Editing a nanobody against a META domain-containing protein

Target, a META domain-containing protein: MRALAGALFALSLAACATSAPPPGNVHLAGTSWLRVDDLDANPHGATMSFTAEGASGETGCNRWFSAVTQNGEALRFGNIGTTRRACLTGMQADTERNLLQALRATRYAHYDQDALVLLDEQQTVIARFNAQ

Starting nanobody, numbered sequentially along its chain: QVKLQESGGGLVQPGESLTLSCAVSVRLSSIPAAGWYRQAPGKQREMVASIFSDGITYYLDSVKGRFTVSRDNTKNTVKLQMNSLKPEDTAIYYCNAVKLLSEDYAEYWGQGTQVTVSS

Backbone model:
Amino acid sequence: MRALAGALFALSLAACATSAPPPGNVHLAGTSWLRVDDLDANPHGATMSFTAEGASGETGCNRWFSAVTQNGEALRFGNIGTTRRACLTGMQADTERNLLQALRATRYAHYDQDALVLLDEQQTVIARFNAQ
Amino acid sequence: QVKLQESGGGLVQPGESLTLSCAVSVRLSSIPAAGWYRQAPGKQREMVASIFSDGITYYLDSVKGRFTVSRDNTKNTVKLQMNSLKPEDTAIYYCNAVKLLSEDYAEYWGQGTQVTVSS
């Protein structure tokens, strides 16, 4: 009496595991940041805020502004302008110079947890910012 | 090109107030940074107040608490409210605005308006 070989048909639903979501673009527009890798006991902290078209902030001495070009984690600042007051102290002038150097050298940005990290063309970390 | 026209200067006594206004020839929403500079006779031009499109402001220390910079996108104007005026505030006041280009910026200046605070 009857043997029925059951043919197995697993339609594997390739429920393709979505591969890990692509690395998230750094979302910058509408965000504001305080530089934290260069603070000392007398804070002249530099800041950076983004809009859809550009960035601006405090250098520790003046206010700065720049166009921004972003594609994913690639990030560049255009030529950087500032307000033009003389700095009151050498430490303010140093804070300003160090920020502007970092901005000019920036080629990438990404989040490290809640921090924004700027990197140069060699992908070396050159600045670190916390959200404000 | 962006054109800037200042108005509201004049002669006042110490302790009085003035409001300077700057008409901007393009939509102010396209101007990420604007502000006021001043130049007294025989002195270098100095930043007085700046306002950015995100609302952040920056002031010369000697005017903090007395001066307020603001933007009116509806009227396309940048204003400087100057309270508690002192003789050292006497200067020509210049409106300044920045426009971002694709990898650069352009900076524009008005012709200035005289503010005189009698001594």
């Amino acid at each position: 009496m009857r043997a029925l070989a059951g043919a197995l048909f697993a339609l594997s639903l390739a429920a393709c595991a979505t591969s890990a979501p692509p690395p998230g673009n750094v979302h910058l527009a509408g965000t504001s940041w305080l530089r934290v890798d260069d603070l000392d006991a007398n804070p002249h902290g530099a800041t950076m805020s983004f809009t859809a078209e550009g960035a601006s902030g405090e250098t520790g001495c003046n206010r700065w502004f720049s166009a921004v070009t972003q594609n994913g984690e690639a990030l560049r600042f255009g030529n950087i302008g500032t307000t033009r007051r003389a700095c009151l102290t050498g430490m303010q002038a140093d804070t300003e110079r160090n920020l502007l150097q970092a901005l000019r050298a920036t080629r990438y940005a990404h989040y490290d947890q809640d921090a924004l990290v700027l990197l140069d063309e060699q992908q070396t970390v050159i600045a670190r910012f916390n959200a404000q | 090109q962006v054109k800037l026209q200042e108005s509201g200067g004049g002669l006042v006594q110490p302790g009085e107030s003035l409001t300077l206004s700057c008409a901007v020839s393009v939509r102010l929403s396209s101007i990420p940074a604007a502000g006021w500079y001043r130049q007294a006779p025989g002195k270098q031009r100095e930043m007085v107040a700046s306002i950015f499109s995100d609302g952040i402001t920056y002031y010369l220390d000697s005017v903090k608490g007395r001066f307020t910079v603001s933007r009116d996108n509806t009227k396309n104007t940048v204003k400087l409210q100057m309270n508690s005026l002192k003789p050292e505030d006497t200067a020509i006041y210049y409106c300044n605005a920045v426009k971002l280009l694709s990898e650069d910026y352009a900076e524009y200046w008005g012709q200035g308006t005289q503010v005189t605070v009698s001594s």

All structures and binding outcomes described here are computed predictions, not measurements.

1. Problem: Relative to the starting design, would Tyr58 to Trp with Asp104 to Ser be expected to raise or lower binding? Solution: Lower it, most likely. In the binder's CDR2 loop, Tyr58 hydrogen-bonds to the backbone of target Cys61 and lies against target Asn62 and Arg63. Trp lacks the hydroxyl and rests on target Arg85 instead. In CDR3, Ser104 preserves the hydrogen bond to target Asn79, but Tyr105 loses touch with target Ile80, and Glu107 loses its salt bridge to target Arg84. Either edit could be responsible. The starting design remains the working design.

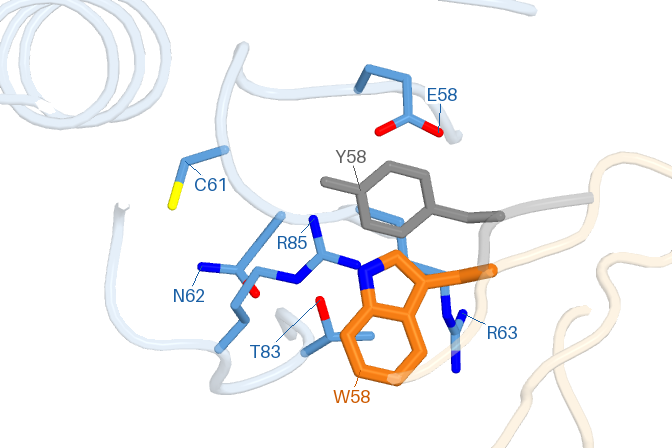
Tyr58 to Trp near target Cys61, Asn62, Arg63 and Arg85, with the old side chain gray, the new one orange and target residues blue. The close-ups each come from a single predicted structure, whose polar contacts are dashed; the discussion ignores those that don't recur across predictions.

2. Problem: Is the combination of Ile56 to Leu, Leu100 to Met and Glu103 to Ile harmful or helpful? Solution: Very harmful, according to the prediction. Binder residue 56 still leans on target Arg63, and binder residue 103 keeps its backbone hydrogen bond with target Asn79. In CDR3, Met100 stays on target Ser66 while trading target Glu53 for Ala67. These modest shifts do not explain so large a drop, and the edits are discarded.

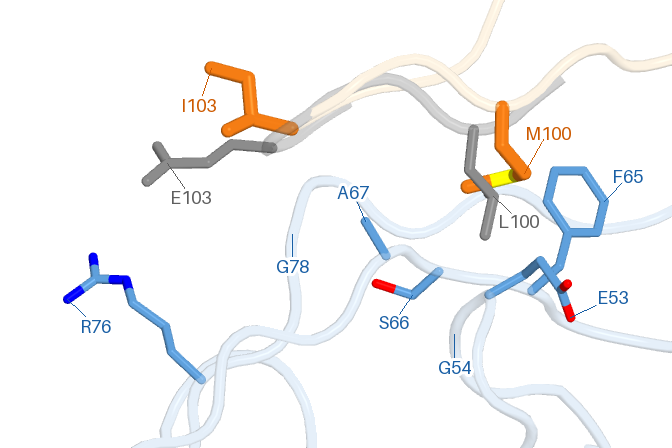
Leu100 to Met and Glu103 to Ile, with target Glu53, Ser66, Ala67 and Gly78.

3. Problem: Would you expect Phe52 to His, Asp104 to Asn and Tyr105 to Asn to destabilise the complex? Solution: Yes, it is predicted to be greatly destabilised. In the working design, binder Phe52 covers target Ser56, Arg63 and Phe65, while binder Tyr105 lies across target Phe65, Asn79, Ile80 and Gly81. The variant cannot be placed reliably on the target. Putting smaller, more polar groups in place of both rings plausibly uncovers target Phe65, though no edit is tested alone here. None is kept.

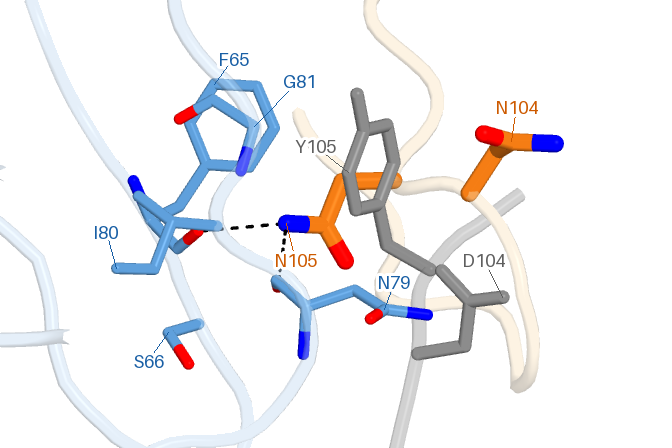
Tyr105 to Asn and Asp104 to Asn, with target Phe65, Asn79, Ile80 and Gly81.

4. Problem: Is the design with Ala33 to Ser, Phe52 to Ile and Asp54 to Thr predicted to be the better binder? Solution: No, it is predicted to be worse. Binder Ile52 retains target Arg63 but no longer reaches Ser56 or Phe65, and binder Ile56 slips off that arginine. In CDR1, Ser33 only grazes target Phe65, as Ala did, while in CDR2, Thr54 gives up faint contacts with target Ser49 and Ser56. Losing the broad ring at 52 is a likely cost, which new framework contacts with target Arg84 and Arg85 do not appear to repay. The working design stands.

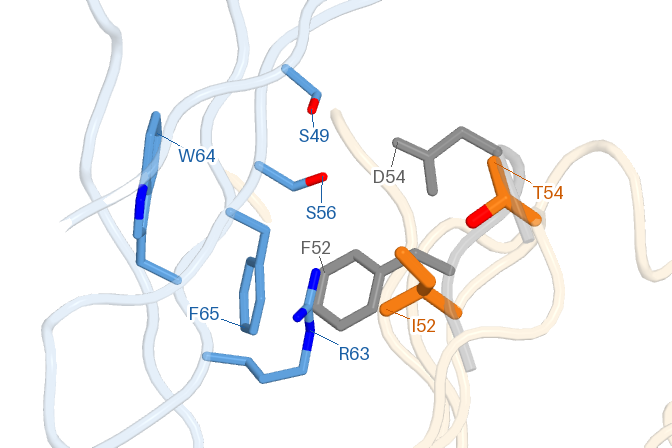
Phe52 to Ile and Asp54 to Thr, with target Ser49, Ser56, Arg63 and Phe65.

5. Problem: Might Tyr105 to Asp make this a weaker binder? Solution: Yes, a far weaker one is predicted. With the ring gone from target Phe65 and the Asn79 to Gly81 loop, no dependable binding arrangement emerges. This single edit shows that binder position 105 matters, probably because a short, charged carboxylate cannot cover a surface made of an aromatic ring and loop backbone. Tyr105 stays.

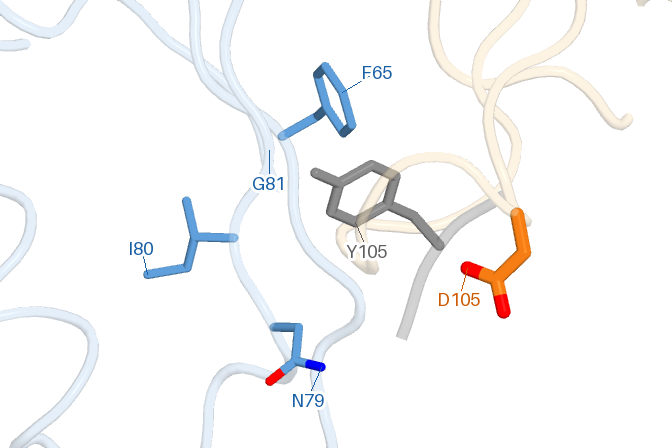
Tyr105 to Asp, laid onto the earlier design's pose beside target Phe65, Asn79, Ile80 and Gly81.

6. Problem: How does a design with Tyr58 to Phe, Leu100 to Ile and Tyr105 to Ile compare with the working design? Solution: It is expected to underperform by a wide margin. Its placement is too uncertain to read contacts from. Binder Phe58 has no hydroxyl to offer target Cys61, and binder Ile105 has no flat face for target Phe65. The result hints that hydrophobicity alone is insufficient at 105, although the other edits may contribute. All are dropped.

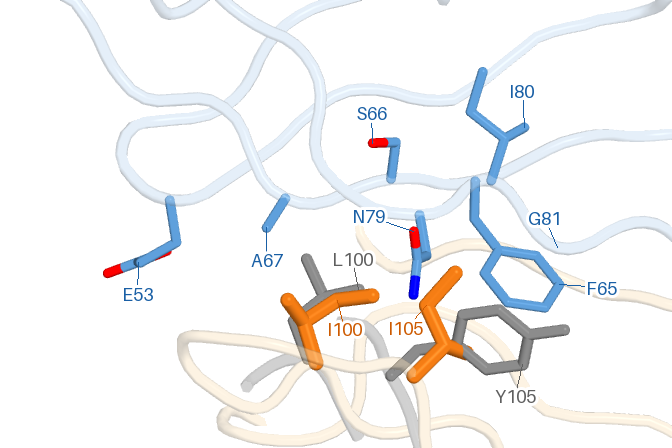
Tyr105 to Ile and Leu100 to Ile, laid onto the earlier design's pose beside target Glu53, Phe65, Ser66 and Asn79.

7. Problem: Would Ala33 to Val be expected to raise or lower binding? Solution: Raise it, most likely. Binder Ala33 only brushes target Phe65, whereas Val, with its extra methyl groups, sits against the ring. Binder Tyr58 also gains contact with target Arg85. Filling a small hydrophobic gap beside target Phe65 is the probable benefit, and Val33 enters the working design.

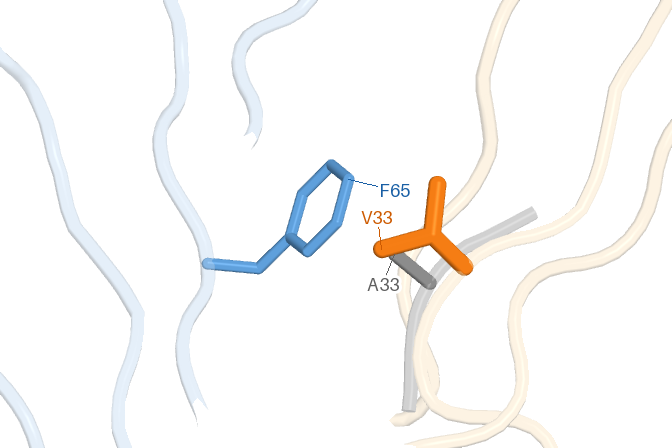
Ala33 to Val beside target Phe65.

8. Problem: Is Asp54 to Gln with Leu101 to Tyr harmful or helpful? Solution: Harmful, as modelled. In the working design, binder Asp54 now forms a salt bridge with target Arg63. Neutral Gln gives this up and meets target Thr51 instead, and binder Phe52 loses a contact with target Thr83. In CDR3, Tyr101 hardly reaches target Ala67, much like Leu. The lost charge pair seems the likeliest cause, and neither edit is retained.

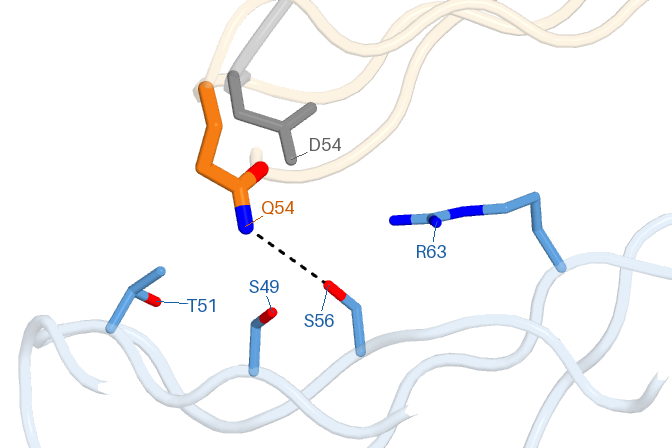
Asp54 to Gln, with target Ser49, Thr51, Ser56 and Arg63.

9. Problem: Would you expect Ile56 to Thr, Tyr58 to Asp and Glu103 to Gly to destabilise the complex? Solution: No, it is predicted to be stabilised. Binder Asp58 exchanges the tyrosine's hydrogen bond and broad packing for a salt bridge with target Arg85, which also gains a hydrogen bond to the backbone of binder Tyr59. Binder Thr56 still touches target Arg63, and binder Gly103 keeps the bond to target Asn79, which needs only backbone atoms. Engaging the arginine may outweigh the lost packing, but the gain belongs to the edits as a set. All three join the working design.

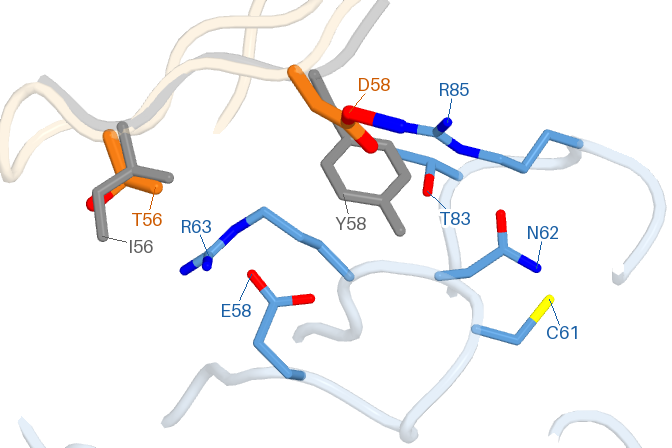
Tyr58 to Asp and Ile56 to Thr, with target Cys61, Arg63, Thr83 and Arg85.

10. Problem: Is the Val98 to Ile design predicted to be the better binder? Solution: No, it is predicted to be comparable. Either side chain at this CDR3 position rests against target Phe65, so the added carbon seems to find nothing new. The working design keeps Val98.

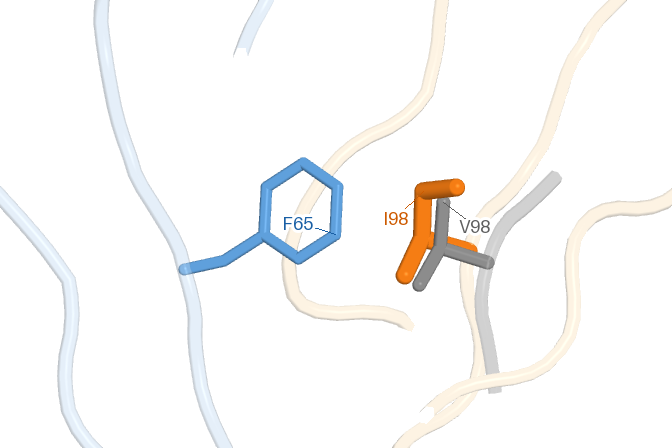
Val98 to Ile beside target Phe65.

11. Problem: Could you tell me whether Val33 to Tyr, Phe52 to Trp and Leu100 to Phe weaken this binder? Solution: Yes, predicted binding is weaker. Binder Trp52 adds contact with target Trp64, and binder Phe100 adds target Gly54 and Phe65. However, binder Tyr33 leaves target Phe65 for Thr83, binder Asp61 loses a salt bridge with target Arg85, and binder Asp58 approaches the similarly charged target Glu58. The larger rings may together disturb the fit despite touching more of the target. They are not carried forward.

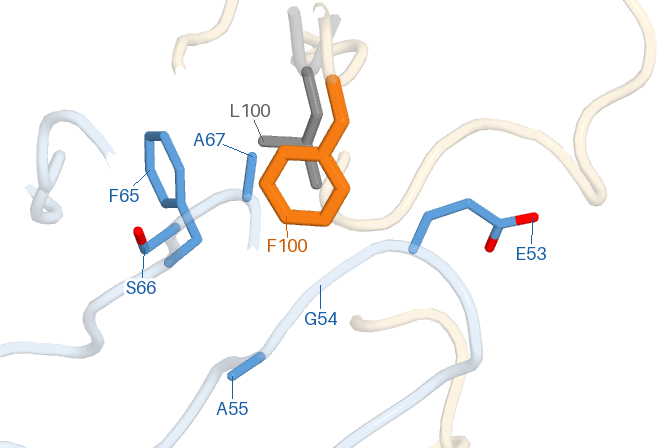
Leu100 to Phe, with target Glu53, Gly54, Phe65, Ser66 and Ala67.

12. Problem: How does Pro32 to Tyr affect this binder? Solution: It is predicted to outperform the working design. Pro32, in CDR1, makes no consistent contact, whereas Tyr reaches target Glu53, Ser56 and Phe65. Binder framework residues Tyr37 and Met47 also engage target Thr83, although binder Leu100 leaves target Glu53 and binder Asp61 loses its salt bridge. A ring here probably extends the cover around target Phe65 from a previously unused position. Tyr32 is adopted.

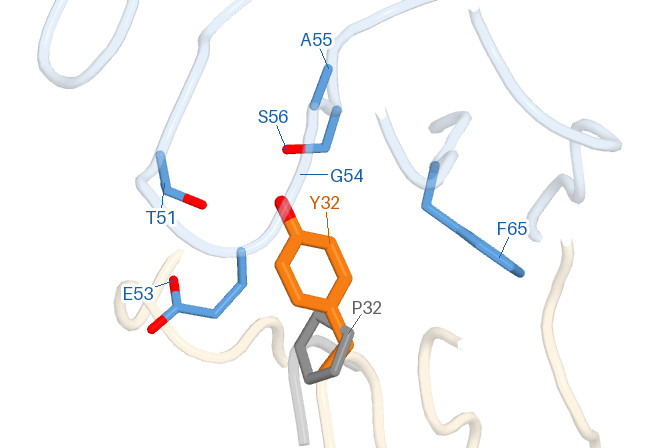
Pro32 to Tyr, with target Glu53, Ser56 and Phe65.

13. Problem: Relative to the working design, would Tyr105 to Thr be expected to raise or lower binding? Solution: Lower it sharply, most likely. Binder Thr105 hydrogen-bonds to the backbone of target Ala67 and Asn79, but loses the ring's contact with target Phe65 and Gly81. Packing also thins at binder Tyr37, Phe52 and Thr56. New hydrogen bonds apparently cannot replace the aromatic surface, in keeping with the other edits at this position. Tyr105 is retained.

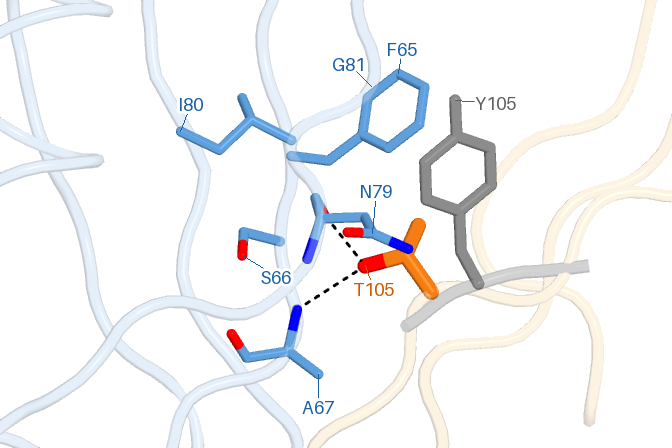
Tyr105 to Thr, with target Phe65, Ala67, Asn79 and Gly81.

14. Problem: Is Tyr32 to Phe with Gly103 to Asp harmful or helpful? Solution: Helpful, by the prediction. Binder Phe32 keeps the tyrosine's contacts and adds target Gly54 and Ala55, perhaps because the ring settles closer to the strand without a hydroxyl. Binder Asp103 maintains the backbone bond with target Asn79. In the framework, Tyr37 shifts from target Thr83 to Arg84, and both Tyr37 and Met47 hydrogen-bond to that arginine's backbone. The edits' contributions cannot be separated, and both enter the working design.

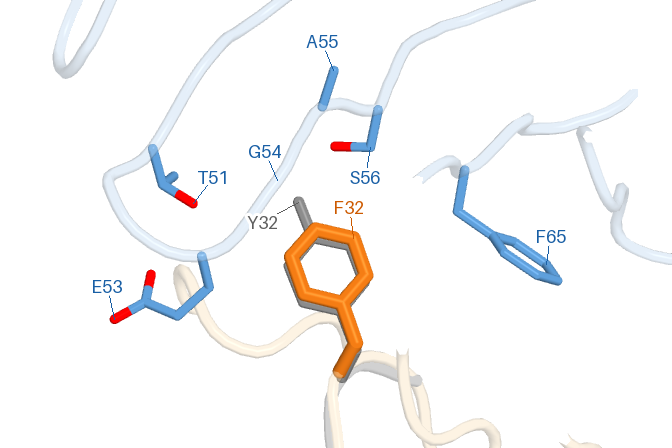
Tyr32 to Phe, with target Glu53, Gly54, Ala55, Ser56 and Phe65.

15. Problem: Would you expect Thr56 to Ile to destabilise the complex? Solution: No, computed stability stays about the same. Both side chains lie against target Arg63, which suggests that the edit at 56 contributed little to design 9. Thr56 remains.

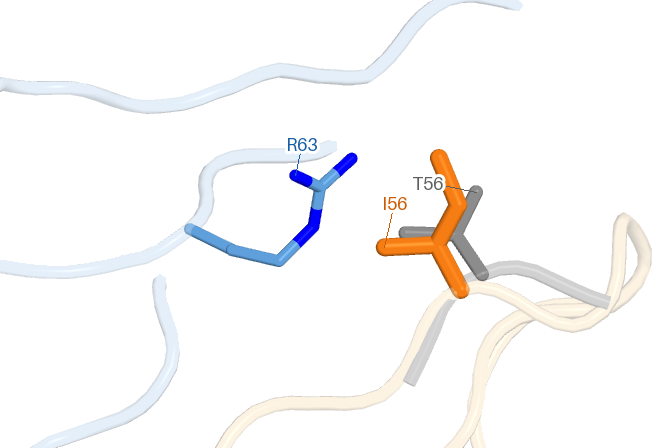
Thr56 to Ile beside target Arg63.

The best overall is design 14, predicted to bind far better than the start and with a confidently modelled interface. It carries Pro32 to Phe, Ala33 to Val, Ile56 to Thr, Tyr58 to Asp and Glu103 to Asp.

Final sequence: QVKLQESGGGLVQPGESLTLSCAVSVRLSSIFVAGWYRQAPGKQREMVASIFSDGTTDYLDSVKGRFTVSRDNTKNTVKLQMNSLKPEDTAIYYCNAVKLLSDDYAEYWGQGTQVTVSS

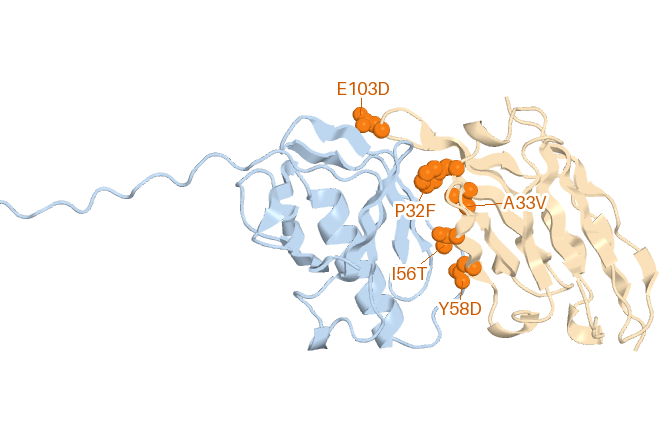
The whole final complex, with the target pale blue, the binder pale orange and side chains that differ from the start as orange spheres.

The predictions favor a binder that surrounds target Phe65 with aromatic rings at 32, 52 and 105 and compact hydrophobic side chains at 33 and 98. The evidence is clearest for Tyr105, since every design replacing it fares far worse, and for Val33 and a ring at 32, each of which helps alone. Binder position 98 accepts Val or Ile, and 56 accepts Thr or Ile.

Around that core, combined edits suggest a preference for Asp at binder 54 and 58, near target Arg63 and Arg85. Binder Asp103 and Asp104 hold target Asn79, the former through its backbone, while framework Tyr37 and Met47 hold the backbone of target Arg84. The predictions discourage giving up the ring at 105 and, less certainly, losing the ring at 52 or the charge at 54. They also disfavor enlarging 33, 52 and 100 together.